Q: The target is the FDX-ACB domain of the phenylalanine–tRNA ligase beta subunit from Neisseria meningitidis.

Target sequence: SKFQPVRRDLAFVMPEAMSHDDLLLVLKGAANKLVQEISVFDVYRGMGLPEGMKSVAVKVILQDMENTLTDEAVEPLIGKLIGAATAAGARLR

Starting nanobody: QVQLQESGGGLVQPGGSLRLSCAASGSISSDYIVGWYRQPPGKQREWVATINDEGKTAYADSVKGRFAISRDNAKNTVYLQMNDLKPEDTAVYYCNAFNLRENSWGQGTQVTVSS

Backbone model:
């Protein structure tokens, strides 16, 4: 294959009442064409979190079909995704 | 732990407007994310809108373009301006404030949208 995808994992702390679909919708709205997949792959509830909170782990799969992905292309996009999630009431862990 | 109190709910006709307030007992100006959630009759509490510590906002699709969240850090108060209200907006509205150390909820204010 010509160009390998890149995976980034992010963990967000949010109230239980915020659904995973709400989070995914917000992230997808901030994504650009490099994002091939955004999905939840783990949820943690327990020690280290305030009562009623959860930590939601999200994987982001990035791929450019025409070029090798560089950090200069990836980092601003990841920052934009983090900003969208924190605006929606999730806090990066 | 910060204490939160909602106000501004009431009965309104479809198409009407209400402004909800969430007053905090202490400063929420740094590291708190503040949001509005609602619980429609017979349903679970659902996310409505959030404003983070940098003032950035986000909304559930069902309320985008109709609701606006804002905060006044000097007054430790967060607002939800609700316009073009619909019967499906009928719910108890709750204010939430959280950071990585604490998670606080208000007691709720009833909004009823009915002819």
């Amino acid at each position: 294959s010509k160009f390998q995808p890149v995976r980034r994992d992010l963990a967000f702390v949010m109230p239980e009442a915020m659904s995973h679909d709400d989070l995914l919708l917000v992230l997808k709205g901030a994504a650009n064409k490099l994002v091939q997949e955004i999905s939840v792959f783990d949820v943690y509830r327990g020690m280290g979190l305030p009562e009623g909170m959860k930590s939601v782990a999200v994987k982001v799969i990035l791929q450019d079909m025409e070029n090798t992905l560089t950090d200069e292309a990836v980092e601003p996009l990841i920052g934009k995704l983090i900003g969208a999630a924190t605006a929606a009431g999730a806090r990066l862990r | 732990q910060v204490q939160l109190q909602e106000s501004g709910g009431g009965l309104v006709q479809p198409g009407g407007s209400l402004r909800l307030s969430c007053a905090a007992s202490g400063s929420i100006s740094s590291d708190y994310i503040v949001g509005w959630y609602r619980q429609p009759p017979g349903k679970q509490r659902e996310w409505v809108a959030t404003i983070n510590d940098e003032g950035k906002t986000a909304y559930a699709d069902s309320v985008k373009g109709r609701f606006a969240i804002s905060r006044d850090n000097a007054k430790n108060t967060v607002y939800l301006q609700m316009n073009d209200l619909k019967p499906e907006d009928t719910a108890v509205y709750y204010c939430n404030a959280f950071n990585l150390r604490e998670n606080s909820w208000g007691q709720g204010t009833q909004v009823t949208v009915s002819s």

A: None of these binders has been made or tested; all structures and binding effects are predictions.

Q: Numbering each chain sequentially, the first round is L100W in the binder's CDR3, where leucine rests against target V13 and R91. Would it bind more weakly or more strongly?

A: Probably neither; predicted binding is roughly equal, so the parent sequence keeps leucine. Tryptophan touches the same two residues, suggesting there is room for a ring but little gain in this setting.

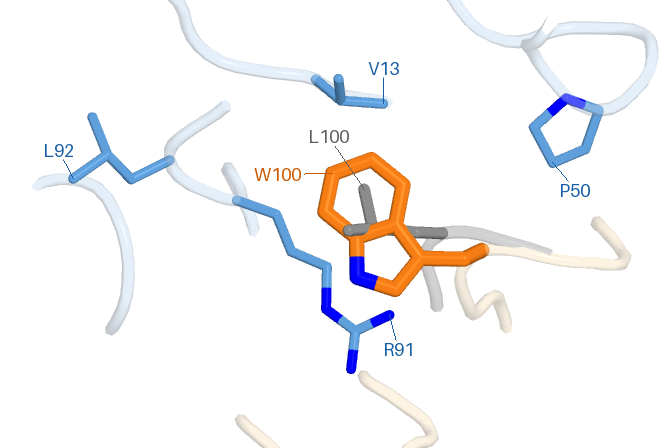
L100W near target V13 and R91, with the old side chain gray, the new one orange and target residues blue. Dashes in these pictures mark polar contacts in a single prediction; a bond that most other predictions lack is treated as absent in the text.

Q: Next is Y32E+I33E+N52L. In CDR1, Y32 grazes target R91 and I33 lies against G89 and R91; in CDR2, N52 meets target T86 and A87. Does this improve or spoil binding?

A: It is predicted to spoil it badly, and no reliable bound arrangement emerges. Burying a charge in place of I33 may be costly, but the three changes cannot be separated.

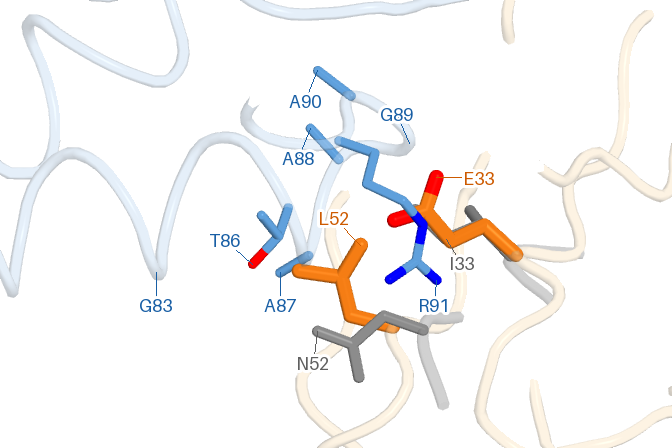
I33E and N52L overlaid on the parent's pose, near target T86, A87, G89 and R91.

Q: What's the verdict on F98L? This CDR3 phenylalanine sits against target P15, M53 and G89.

A: Unfavourable, with much weaker predicted binding. Leucine keeps P15 and M53 but no longer reaches G89, so it probably fills this largely nonpolar site less well than a broad ring.

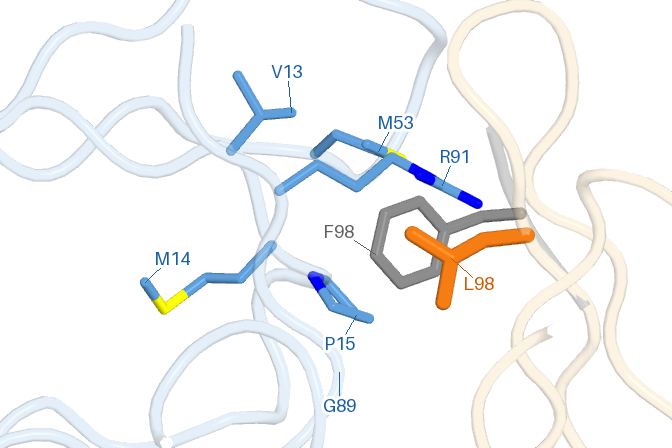
F98L among target P15, M53 and G89.

Q: Binder Y32 only brushes target R91. Is Y32W something I'd regret ordering?

A: Not really; modelled binding is about the same, and tyrosine stays. Tryptophan also just skims R91, so its extra surface seems to go unused.

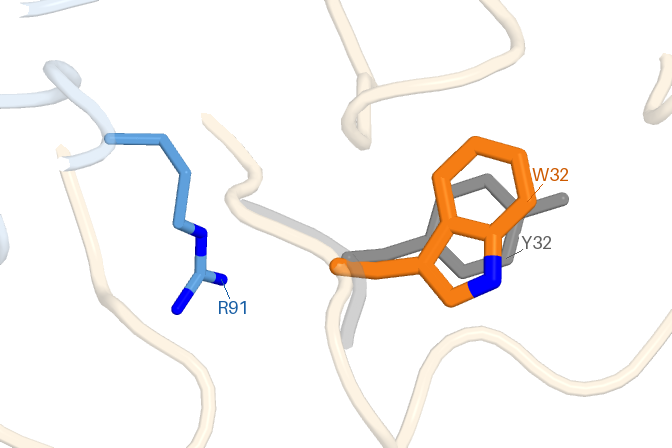
Y32W beside target R91.

Q: In I33T+N99G+L100R, I33 starts against target G89 and R91, N99 grazes P50, and L100 meets V13 and R91. Does the variant bind less well than the parent sequence?

A: Yes, less well, by prediction. T33 keeps only G89, G99 skims P50 and R91, and R100 puts a positive charge near target R91. Binder F98 gains contact with R91, but binder D53 loses its salt bridge to it, and N52 stops packing against target T86 and A87. Charge repulsion plausibly contributes, though it is not isolated.

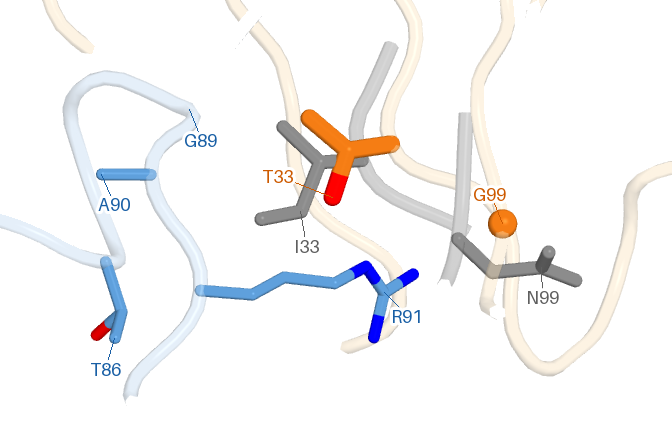
I33T and N99G near target G89 and R91.

Q: E102 in CDR3 lightly touches target P50. Pick the word for E102D's binding: stronger or weaker?

A: Stronger, as computed, and E102D enters the parent sequence. The shorter aspartate keeps the charge and the faint P50 contact, while binder Y37 loses target P15 and binder L100 loses target V13. These contacts don't explain the gain.

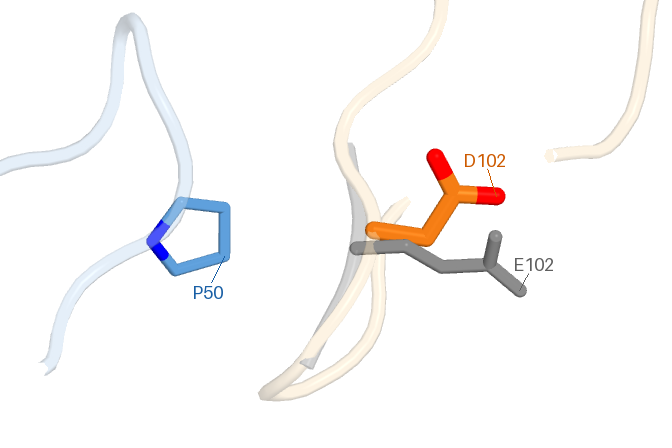
E102D beside target P50.

Q: Binder N52 now hydrogen-bonds to the backbone of target T86 and lies against T86 and A87. Would N52G bind more weakly or more strongly?

A: Far more weakly, the prediction says. Glycine holds no stable contact with the target. Removing the amide likely removes an anchor on this target helix, and may also loosen CDR2.

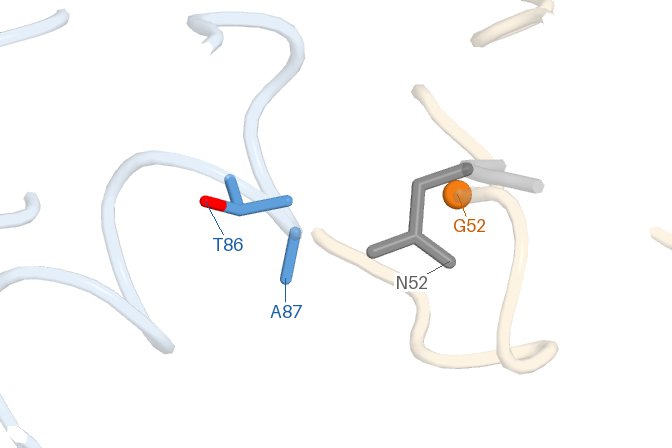
N52G beside target T86 and A87.

Q: T50 in CDR2 hydrogen-bonds to the backbone of target A88 and nestles against A88 and G89. Does T50R tend to improve or spoil binding?

A: It is expected to spoil it severely, with no dependable placement on the target. A long, charged arginine probably cannot fit where the small threonine approaches the helix end.

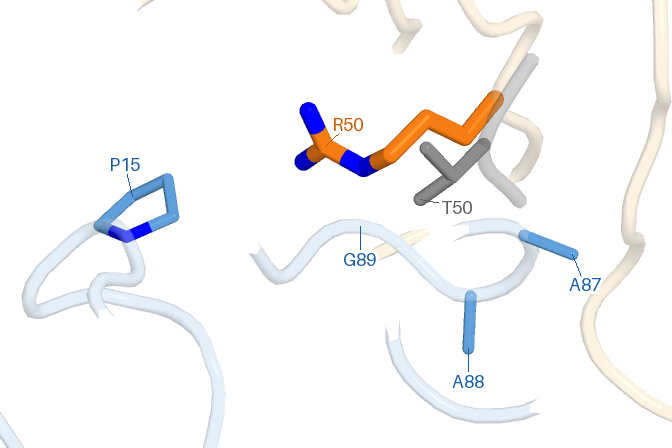
T50R near target A87, A88 and G89.

Q: What's the verdict on N52L+N96W+R101I? N52 bonds to the backbone of target T86, while CDR3's N96 and R101 graze target P15 and P50, respectively.

A: Strongly unfavourable for predicted binding, and the bound arrangement is uncertain. Leucine's side chain cannot make asparagine's hydrogen bond, which fits the N52G result, but either other change could also hurt.

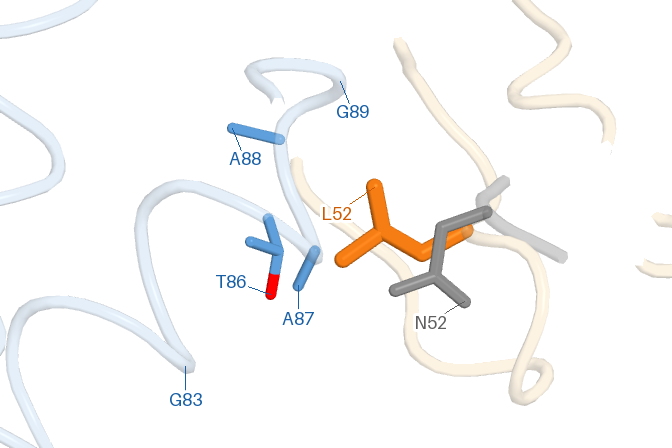
N52L overlaid on the parent's pose, near target T86 and A87.

Q: Would I regret ordering E54D+T57I+R101D? In CDR2, E54 has no lasting target contact and T57 brushes target A87; R101 brushes target P50.

A: Probably; computed binding gets much worse. The new residues make the same marginal contacts, and the binder's framework W47 loses target M18. That hardly accounts for so large a drop, and no single change can be blamed.

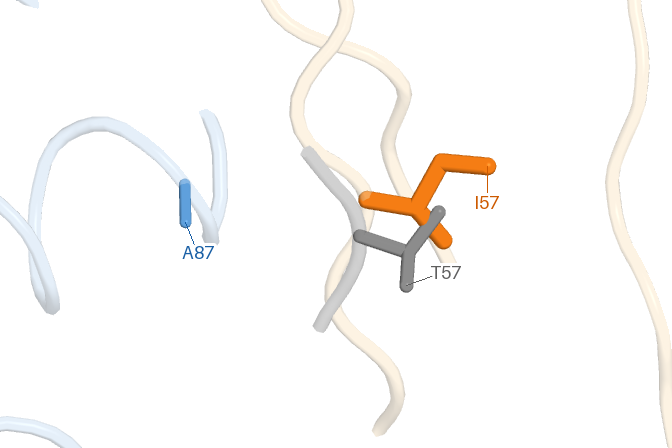
T57I beside target A87.

Q: Now D31W+I33F+R101L. D31 in CDR1 has a backbone hydrogen bond to target R91, I33 meets target G89 and R91, and R101 skims P50. Does this bind less well?

A: Yes, far less well in the prediction, without a trustworthy pose. Phenylalanine might crowd the space that I33 fills, though the other changes cloud that inference.

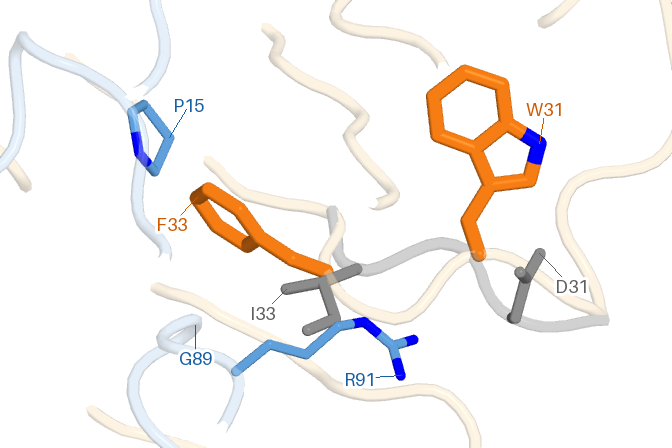
I33F and D31W overlaid on the parent's pose, near target G89 and R91.

Q: In K56E+L100W+R101D, CDR2's K56 starts against target A87, L100 against R91, and R101 just within reach of P50. Stronger or weaker?

A: Stronger, as modelled, and all three join the parent sequence. E56 keeps A87, D101 still grazes P50, and W100 spans target V13 and R91, restoring the V13 contact lost with E102D. That packing may help, as may removing positive charges from a binder that faces R91, but this round cannot divide the credit.

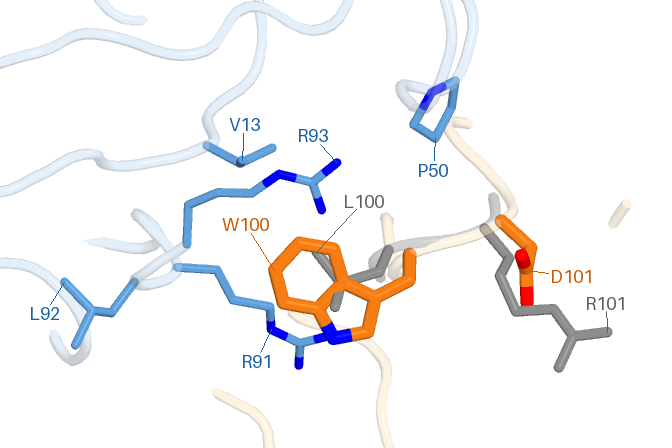
L100W and R101D near target V13, P50 and R91.

Q: Binder F98 still sits against target P15, M53 and G89. Would F98Y bind more weakly or more strongly?

A: Probably neither; the predictions are roughly equal, so phenylalanine stays. Tyrosine keeps P15 and M53 and hydrogen-bonds to the G89 backbone, while binder T50 loses its G89 contact. The gain and loss may cancel.

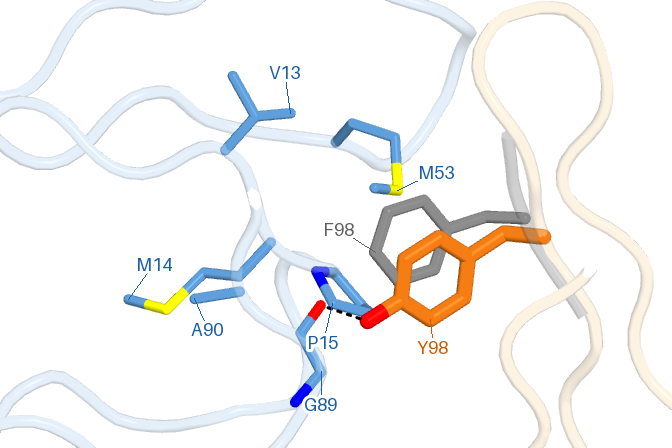
F98Y among target P15, M53 and G89.

Q: Does D31E+N52K+F98L improve or spoil binding? D31 and N52 hydrogen-bond to target R91 and T86, respectively, and F98 covers target P15, M53 and G89.

A: It spoils predicted binding badly, leaving no convincing bound structure. F98L is already damaging alone, and losing the N52 amide probably adds to the harm.

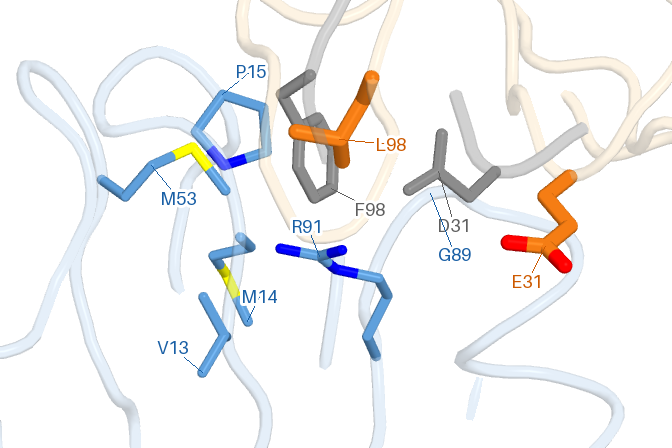
F98L and D31E near target P15, M53, G89 and R91.

Q: What's the verdict on D31W alone, given D31's backbone hydrogen bond to target R91?

A: Unfavourable, with weaker binding expected. The bond survives, as a backbone bond can, but binder F98 loses target G89. Giving up a negative charge near R91, or adding bulk there, may be the cost.

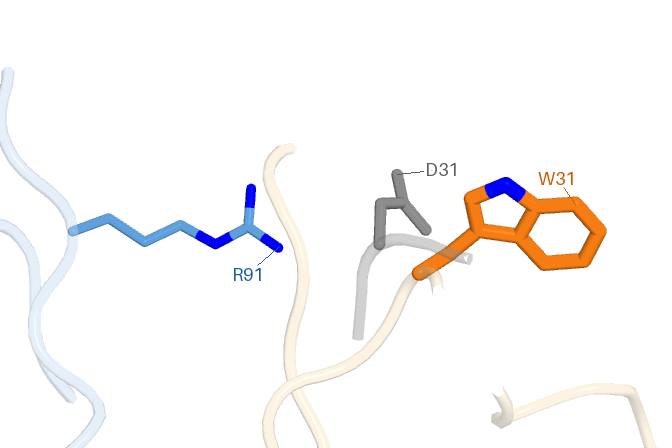
D31W beside target R91.

Q: And would I regret ordering N52K alone? The asparagine bonds to the backbone of target T86.

A: Probably; modelled binding gets far worse. Lysine merely brushes T86 and A87, and the bond is gone. Together with N52G, this suggests that the site needs a short polar group placed precisely against the backbone.

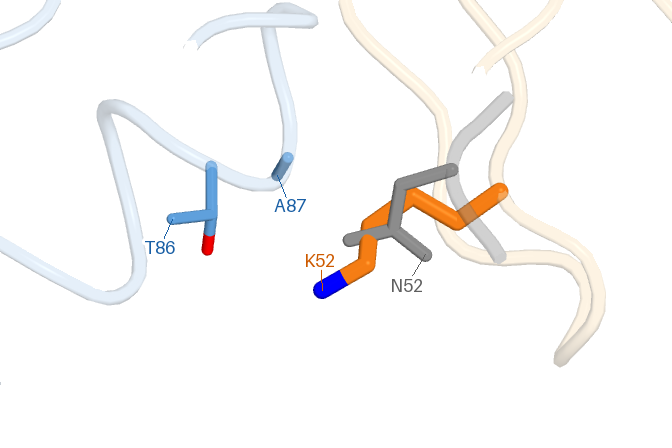
N52K beside target T86 and A87.

Q: F98W replaces the ring lying against target P15, M53 and G89. Does it bind less well than the parent sequence?

A: No, it is predicted to bind better, and it is carried forward. Tryptophan keeps P15 and M53, adds target V13 and R91, and hydrogen-bonds to the G89 backbone, although binder D31 loses its bond to R91. The indole seems to combine a hydrogen bond, like tyrosine's, with wider packing than leucine, phenylalanine or tyrosine offers.

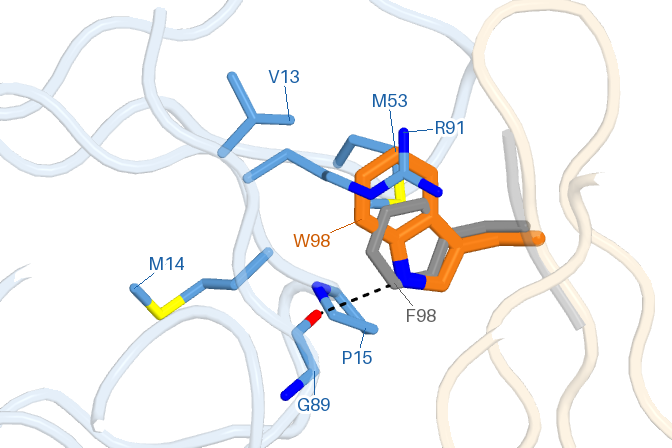
F98W among target V13, P15, M53, G89 and R91.

Q: W100L restores leucine where tryptophan touches target V13 and R91. Which word fits: stronger or weaker?

A: Weaker, by prediction, so W100 stays. Leucine touches only R91, and binder W98 loses its R91 contact, though D31 regains its bond. Since L100W is neutral in the starting nanobody, tryptophan's value apparently depends on its neighbours, perhaps including W98.

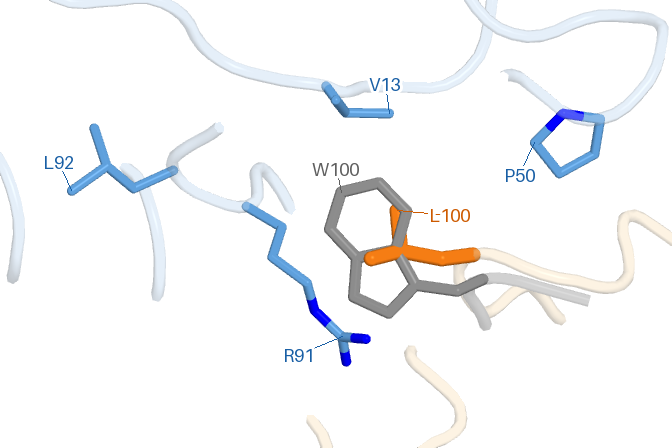
W100L near target V13 and R91.

Q: Which design is best overall?

A: The one carrying K56E+F98W+L100W+R101D+E102D, with a confidently modelled interface and far better predicted binding than the start.

Final sequence: QVQLQESGGGLVQPGGSLRLSCAASGSISSDYIVGWYRQPPGKQREWVATINDEGETAYADSVKGRFAISRDNAKNTVYLQMNDLKPEDTAVYYCNAWNWDDNSWGQGTQVTVSS

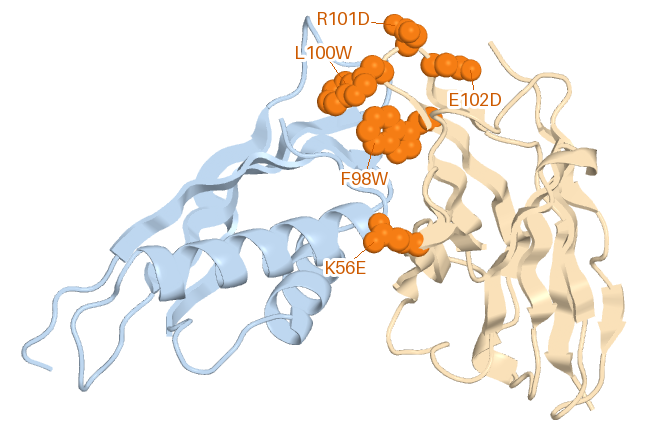
The final complex, with the target pale blue, the binder pale orange and the changed side chains as orange spheres.

Q: What does this target want from a binder?

A: The predictions favour tryptophans at binder positions 98 and 100, together covering target V13, P15, M53 and R91. They also favour small polar residues in CDR2, with T50 and N52 bonding to the backbone of target A88 and T86. Target R91 takes a salt bridge from binder D53 and nonpolar packing from I33.

Framework residues Y37, R45, W47 and W105 cover target A17, M18, D22, V26 and A88, and binder N103 bonds to the backbone of target E51, though no round varies them. Aspartate is favoured at binder position 102 for unclear reasons, while E56 and D101 are supported only in combination with W100.

The predictions argue against shrinking binder position 98 to leucine, replacing N52, or putting arginine at 50 or tryptophan at 31. Less certainly, because the evidence comes from combined changes, they also discourage replacing I33 or bringing a positive charge close to target R91.